The target is a DUF1542 domain-containing protein from Bacillales: TQGKAAIDAIQVDATVKPKANQAIEVKAEDTKESIDQSDQLTAEEKTEALAMIKQITDQAKQGITDATTTAEVEKAKAQGLDAFDNIQIDLTEKQKAIEELETALD

The starting binder is a nanobody, numbered sequentially rather than by an antibody scheme: EVQLVESGGGLVQAGGSLRLSCAASGSGFSTSDVGWYRQAPGKQRVVVASILSGGIILYSNSVKGRFTISRDNAKNTVYLQMNSLKPEDTAVYYCWLRTRDGRDYWGQGTQVTVSS

Structure prediction before any mutation:
């Protein structure tokens, strides 16, 4: 039983990185879906958002790969998940044109 | 079905601040897109700010740096902090929510009037 417990501890450590990568992928796909469903963004703004999502995903996965402890994996995962929530996109093209037209007509 | 109730509007002098709140009833708030639109008399309803369900925040250029959108999923509430208000911000402000299946819900609106 002691040998099995040590093997289980190693297997739990071996699954930590794949599980963290999966959490990043799930968040990335949810974020992509939000972009795809939005009618507030132009096609070019959607492309920008998708590029930011890819960059965050790649950086988070690299951080998880580089981690050497479970605590470091959890920190890299948390930082990656938070980065998706900090994406900001300016609604410049469509919204600016409407506002400029309305101002000119007044 | 979702119901949205805005509050916090009113009359304020230019340069002032207001904080709008929108309480949502029903299920699915935390997985929904939420935001604020506004409509001035005789003009189209336009987006002011939104938070998409994936966390992405959108602002119109006319309010960037002056307005801050936030959400509190525990209270099913979305907020709009409006600072440095201008007469051009005068409008009816509408809370907006879009569920994951793409259905839009709107509040009845709250009037914001900014006097010079």
């Amino acid at each position: 039983t002691q040998g099995k417990a040590a093997i289980d501890a190693i297997q739990v450590d071996a699954t930590v990185k794949p599980k963290a990568n999966q959490a990043i992928e799930v968040k990335a796909e949810d974020t992509k879906e939000s972009i795809d469903q939005s009618d507030q963004l132009t096609a070019e703004e959607k492309t920008e958002a998708l590029a930011m999502i890819k960059q965050i995903t790649d950086q988070a996965k690299q951080g998880i790969t580089d981690a050497t402890t479970t605590a470091e994996v959890e920190k890299a995962k948390a930082q990656g998940l938070d980065a998706f929530d900090n994406i900001q996109i300016d609604l410049t093209e469509k919204q600016k044109a409407i506002e400029e037209l309305e101002t000119a007509l007044d | 079905e979702v119901q949205l109730v805005e509050s916090g509007g009113g009359l304020v002098q230019a340069g002032g601040s207001l904080r709008l709140s929108c309480a949502a009833s029903g299920s699915g708030f935390s997985t929904s897109d939420v935001g604020w639109y506004r409509q001035a008399p005789g003009k189209q309803r336009v987006v002011v700010a939104s938070i998409l369900s994936g966390g992405i925040i959108l602002y119109s250029n006319s309010v960037k740096g002056r307005f801050t959108i936030s959400r509190d999923n525990a209270k099913n509430t979305v907020y709009l902090q409006m600072n440095s208000l201008k007469p051009e911000d005068t409008a009816v402000y509408y809370c907006w929510l879009r569920t994951r299946d793409g259905r839009d819900y709107w509040g009845q609106g709250t009037q914001v009037t900014v006097s010079s």

All structures and changes in binding described here are computed predictions, and none has been checked by experiment.

What happens with threonine in place of Ser50 and glycine in place of Ser53, both in the binder's CDR2? Predicted binding is about the same, so the starting design remains the current lead. Thr50 keeps serine's hydrogen bond to target Gln40 and adds some packing against it, while Gly53 gives up a hydrogen bond to target Ser34. The small gain and loss may cancel.

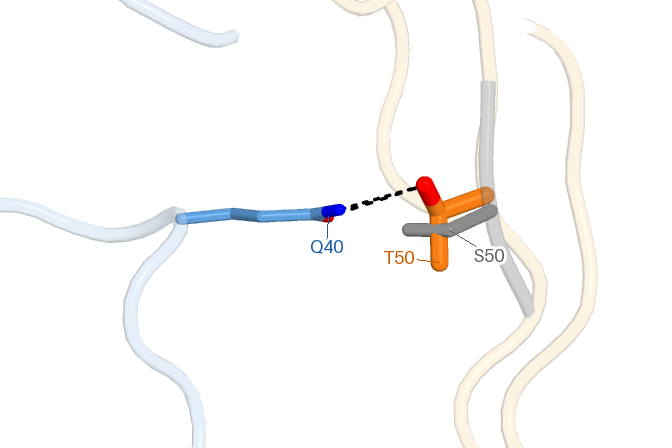
Threonine in place of Ser50 beside target Gln40, with the old side chain gray, the new one orange and target residues blue. Here and below, any dashes link polar atoms that lie close in one sampled model; a bond that most other predictions lack is treated as absent in the text.

How does the binder fare with phenylalanine in place of Leu58 in CDR2 and asparagine in place of Arg100 in CDR3? It is far less likely to bind, by the model, which finds no reliable pose. Leu58 nestles among target Gln40, Leu41, Ile89 and Leu91, whereas Arg100 only grazes target Glu33. A rigid ring may not fit leucine's mostly hydrophobic site, though neither swap is tested alone.

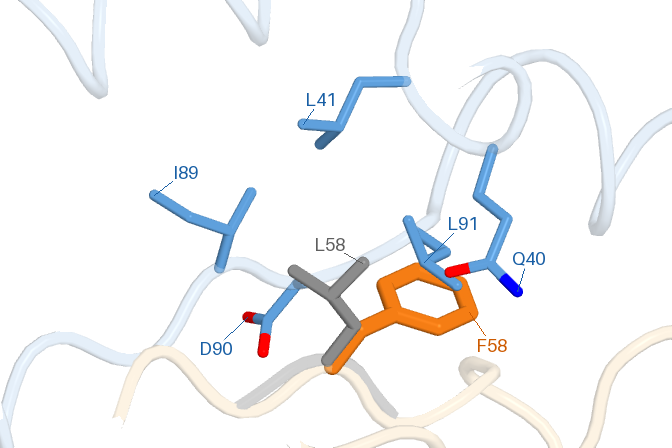
Phenylalanine in place of Leu58, laid onto the earlier pose near target Gln40, Leu41, Ile89 and Leu91.

What about methionine in place of Leu52 and tyrosine in place of Leu58? The pair is strongly disfavored by the calculation and is dropped. With no dependable pose, the new contacts are unknown. A second aromatic at binder position 58 strengthens the suspicion of crowding, but replacing Leu52, which rests against target Ser34, could also contribute.

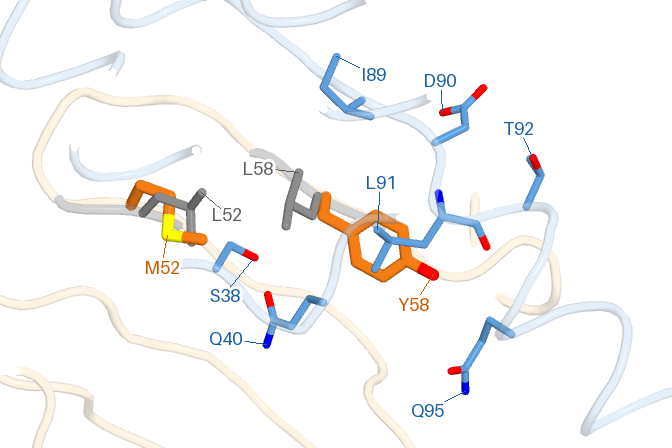
Tyrosine in place of Leu58 and methionine in place of Leu52, laid onto the earlier pose near target Gln40, Ile89 and Leu91.

The next round tries serine in place of Gly55 and arginine in place of Ile57, both in CDR2: what follows? The prediction is roughly level, and the current lead stays. Ser55 hydrogen-bonds to target Lys27 and touches Phe84. Arg57 reaches the backbone of target Asp85 while keeping the main-chain pairing with Ile87 and Ile89. Binder Asp33 gains a bond to target Ser34, but binder Ser53 and Gly54 lose their hydrogen bonds, which may offset the gains.

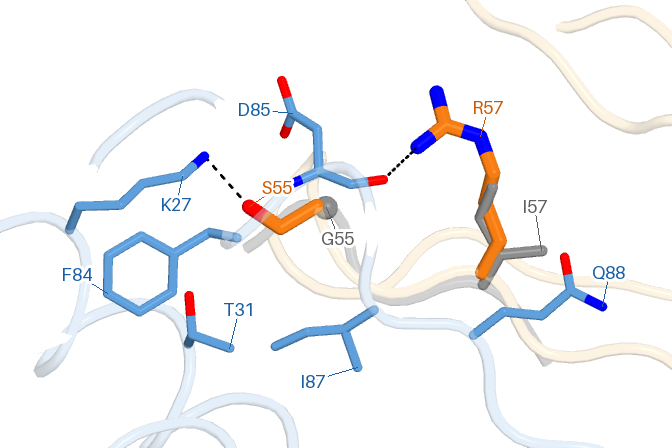
Arginine in place of Ile57 and serine in place of Gly55, with target Lys27, Phe84, Asp85 and Ile87.

What is the effect of leucine in place of Gly54 and valine in place of Leu58? Together they are predicted to impair binding severely, leaving no trustworthy pose. The Gly54 backbone hydrogen-bonds to target Lys27 and Ser34, a polar setting that may suit leucine poorly. Valine, meanwhile, may be too short to fill the space Leu58 occupies.

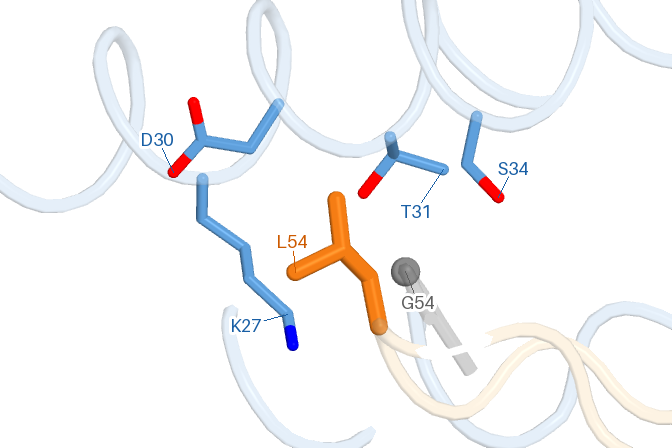
Leucine in place of Gly54, with target Lys27, Asp30, Thr31 and Ser34.

Where do asparagine in place of Gly55 and isoleucine in place of Leu58 leave the design? It comes out about even in the prediction, and neither swap is kept. Asn55 gains a hydrogen bond to target Asp85, though binder Gly54 loses its backbone bonds. Ile58 still packs against target Leu41 and Leu91 but lets go of Gln40 and Ile89. An aliphatic side chain of leucine's size appears tolerable here.

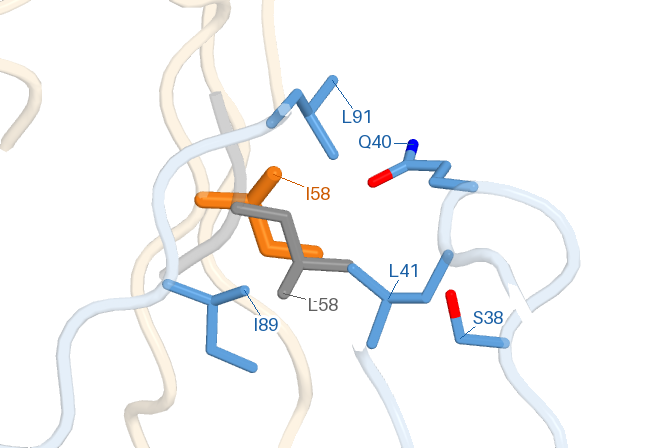
Isoleucine in place of Leu58, with target Gln40, Leu41, Ile89 and Leu91.

How do methionine in place of Ile56 in CDR2 and serine in place of Arg98 in CDR3 perform? The variant falls far behind in the prediction and cannot be placed with confidence. Ile56 packs against target Thr31, Ile35 and Ile87, and Arg98 forms a salt bridge with target Asp39. Serine cannot supply that charge, and long, flexible methionine may fit less snugly, so either could be responsible.

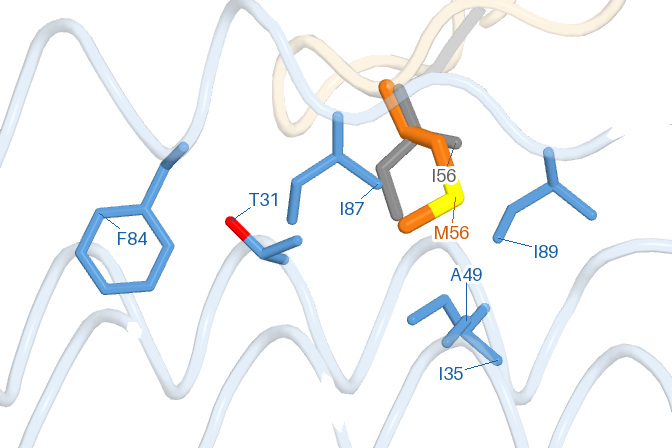
Methionine in place of Ile56, with target Thr31, Ile35, Phe84 and Ile87.

What comes of asparagine in place of Asp33 in CDR1 and lysine in place of Ile57? These swaps are predicted to improve binding, and both enter the current lead. Asp33 had no steady contact, but Asn33, whose amide can donate a hydrogen bond, engages the backbone of target Ser34. Lys57 preserves the main-chain pairing. Binder Leu52 and Arg100 gain packing on target Ile35 and Gln37 respectively, while binder Ser53 loses its bond. The more positive charge may also suit this acidic target.

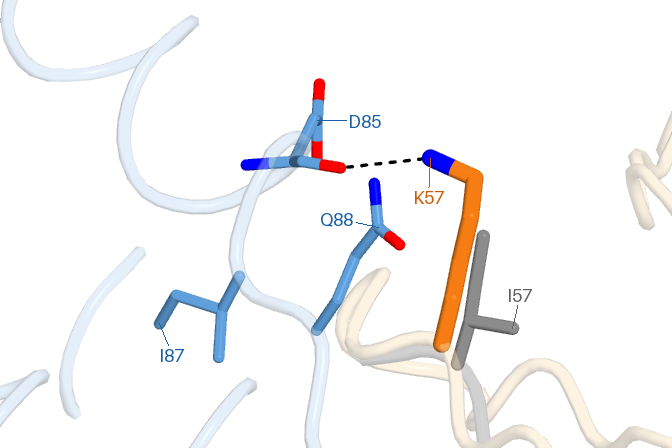
Lysine in place of Ile57, with target Asp85, Ile87 and Gln88.

And with aspartate in place of Asn33 and asparagine in place of Ser50? The design is less likely to bind, by the model, so the current lead holds. Asp33 bonds to target Ser38 instead of the Ser34 backbone, while Asn50 still bonds to target Gln40. Binder Leu52 loses its packing on target Ser34 and Ile35, and binder Gly54 its bond to Lys27. This fits a preference for asparagine at 33, although Asn50 may share the blame.

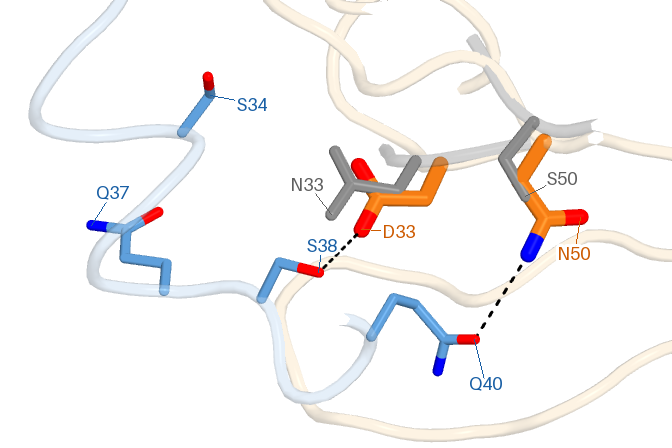
Aspartate in place of Asn33 and asparagine in place of Ser50, with target Ser34, Ser38 and Gln40.

What does the model make of glutamine in place of Gly54 and phenylalanine in place of Trp96 in CDR3? The pair is favored by the calculation and becomes part of the current lead. Gln54 keeps the backbone bond to target Lys27 and loses the one to Ser34, but its side chain also bonds to Lys27 and lies against Asp30 and Thr31. Phe96 only brushes target Gln40, where tryptophan had packed, and binder Val47 now packs there. Glutamine's polar reach is a plausible source of the gain, though the round cannot separate the swaps.

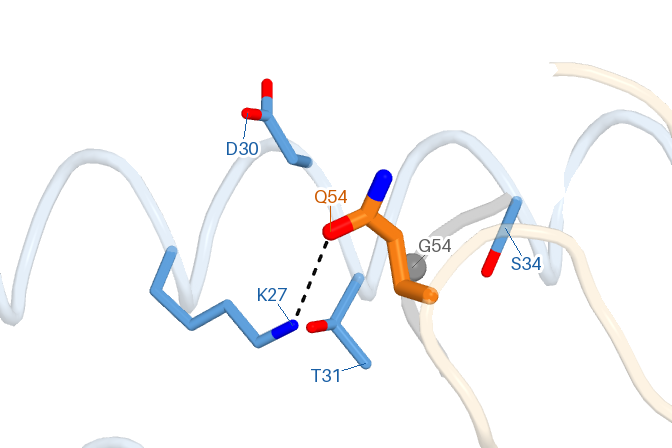
Glutamine in place of Gly54, with target Lys27, Asp30, Thr31 and Ser34.

What results from aspartate in place of Gly55 and leucine in place of Tyr59 in CDR2? Binding is predicted to suffer greatly, and both are discarded. Leu59 retains tyrosine's packing on target Gln88 and its main-chain bonds to Ile89 and Leu91. Asp55, however, puts a negative charge close to target Asp85. The pose shifts, and binder Asn33, Val46 and Val47 lose contacts. Repulsion is the likelier cause, since uncharged serine and asparagine were tolerated at 55.

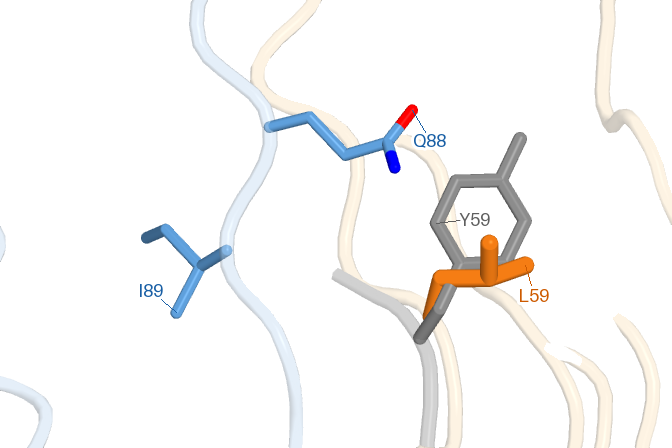
Leucine in place of Tyr59, with target Gln88 and Ile89.

How does a round with valine in place of Ile56 and arginine in place of Lys57 turn out? It comes out ahead in the prediction, and both swaps join the current lead. Val56 leaves target Thr31 and Ile35 and packs on Ile87 and Ile89. Arg57 adds a hydrogen bond to the backbone of target Asp85. The smaller β-branched residue may let this stretch of CDR2 settle against the target's strand.

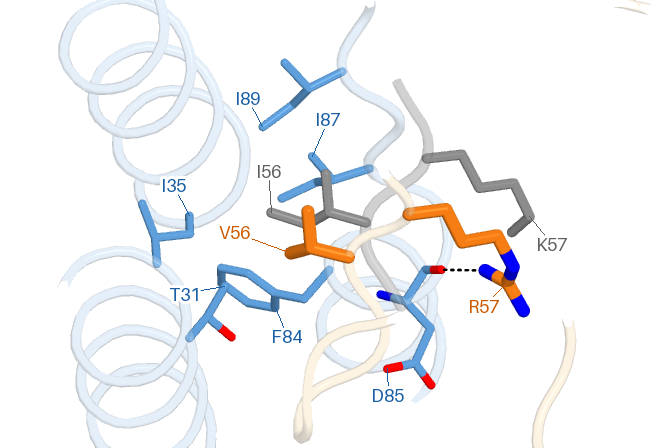
Valine in place of Ile56 and arginine in place of Lys57, with target Thr31, Ile35, Asp85, Ile87 and Ile89.

What changes with lysine in place of Arg57 and arginine in place of Thr99 in CDR3? The calculation shows no clear preference, and the current lead stands. Lys57 now makes the same bonds as arginine, including the one to the target's Asp85 backbone, and binder residue 99 merely skims target Gln37 either way. Both basic residues seem to serve at 57, hinting that Val56 mattered in the previous round.

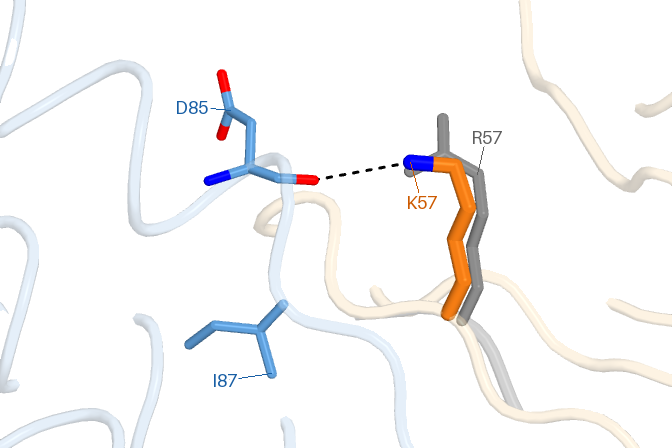
Lysine in place of Arg57, with target Asp85 and Ile87.

What follows from phenylalanine in place of Gln54 and tyrosine in place of Arg100? The variant is much less likely to bind, by the model, and has no convincing pose. Phenylalanine cannot reproduce glutamine's side-chain bond to target Lys27. In the current lead, Arg100 forms a salt bridge with target Glu33, which tyrosine cannot replace. Either loss could matter.

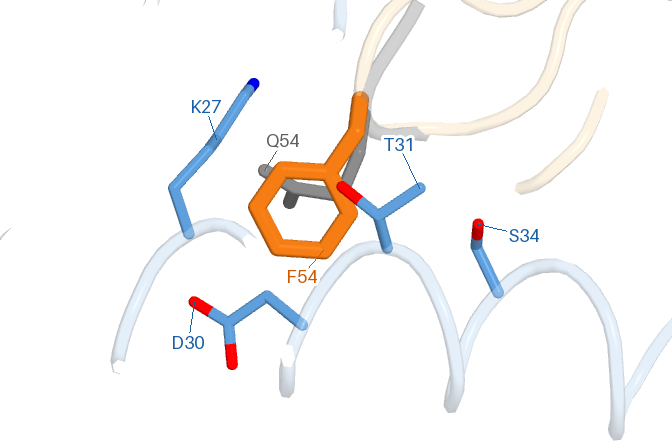
Phenylalanine in place of Gln54, laid onto the earlier pose near target Lys27, Asp30 and Thr31.

How do glycine in place of Gln54 and aspartate in place of Val56 compare? They are heavily disfavored by the calculation, with no settled pose. Glycine forfeits glutamine's side-chain contacts, but earlier designs docked with it. Suspicion therefore falls mainly on Asp56, which would press a charge against the hydrophobic target residues Ile87 and Ile89.

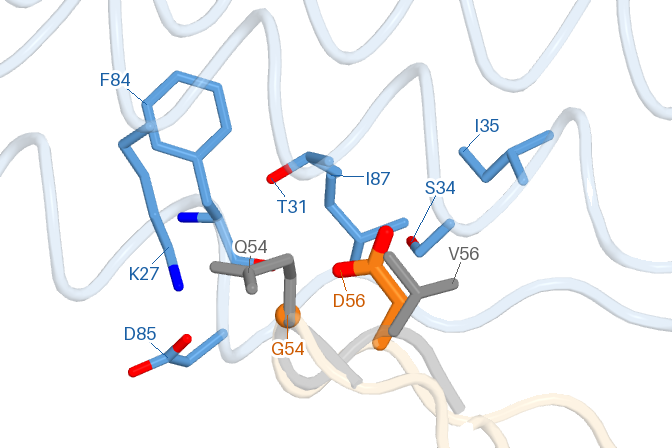
Aspartate in place of Val56 and glycine in place of Gln54, laid onto the earlier pose near target Lys27, Thr31 and Ile87.

What about glutamate in place of Arg57 and isoleucine in place of Leu58? The pair is predicted to impair binding sharply, and the pose becomes uncertain. Ile58 was tolerated in an earlier design, so Glu57 is the stronger suspect. It cannot donate arginine's side-chain bond to the backbone of target Asp85, and it brings negative charge toward that acidic residue.

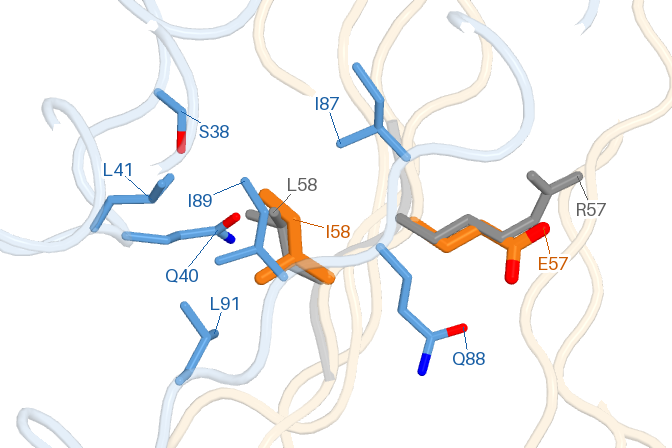
Isoleucine in place of Leu58 and glutamate in place of Arg57, laid onto the earlier pose near target Leu41, Ile87, Ile89 and Leu91.

Where does the design land with tyrosine in place of Val56 and threonine in place of Arg100? It comes out far behind in the prediction, without a credible pose. Tyrosine is probably too bulky for valine's spot against target Ile87 and Ile89. Threonine also removes the salt bridge to target Glu33, so the cause remains ambiguous.

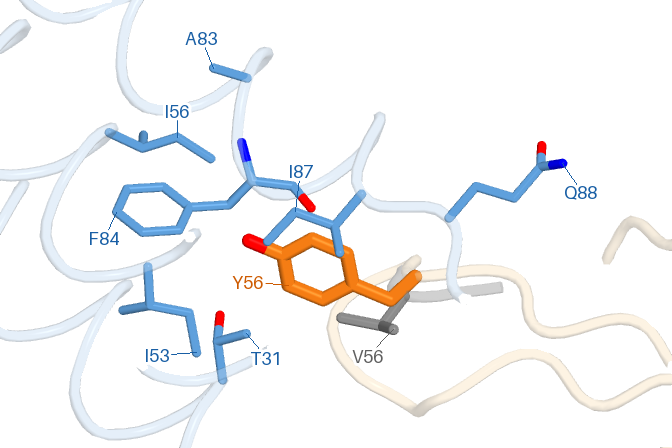
Tyrosine in place of Val56, laid onto the earlier pose near target Thr31, Phe84 and Ile87.

What is the outcome of threonine in place of Ser50 and methionine in place of Val56? This design is far less likely to bind, by the model, and yields no reliable pose. Thr50 kept the bond to target Gln40 in the first round at no apparent cost, whereas both variants carrying Met56 fare badly. That points to a poor fit for methionine beside target Ile87 and Ile89.

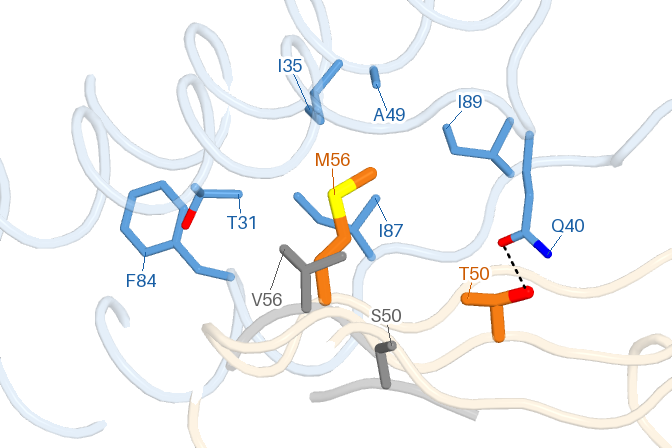
Methionine in place of Val56 and threonine in place of Ser50, with target Gln40, Ile87 and Ile89.

The best design overall carries Asn33, Gln54, Val56, Arg57 and Phe96. It has a confidently modelled interface and is predicted to be far more likely to bind than the starting nanobody: EVQLVESGGGLVQAGGSLRLSCAASGSGFSTSNVGWYRQAPGKQRVVVASILSQGVRLYSNSVKGRFTISRDNAKNTVYLQMNSLKPEDTAVYYCFLRTRDGRDYWGQGTQVTVSS

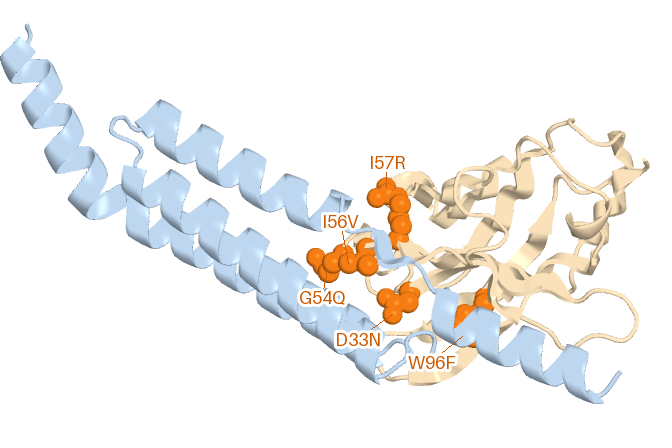
The whole final complex, with the target pale blue, the binder pale orange and side chains that differ from the start as orange spheres.

The predictions favor a binder whose CDR2 pairs, through the backbone of residues 57 and 59, with target Ile87, Ile89 and Leu91. Along this stretch they prefer compact aliphatic side chains: valine at 56, and leucine or perhaps isoleucine at 58. Near target Asp85, they favor arginine or lysine at binder position 57 and an uncharged residue at 55.

Around that core, the favored binder residues are polar: glutamine at 54 for target Lys27, asparagine at 33 for the Ser34 backbone, and serine at 50 with Tyr37 for Gln40. Binder Arg98, Arg100, Lys64 and Lys43 form modelled salt bridges with target Asp39, Glu33, Asp90 and Glu102, respectively.

Because the swaps come in pairs, what to avoid is inferred. The predictions argue against acidic residues at binder positions 55 to 57, methionine or tyrosine at 56, aromatics or valine at 58, large hydrophobic residues at 54, and removing either arginine at 98 or 100.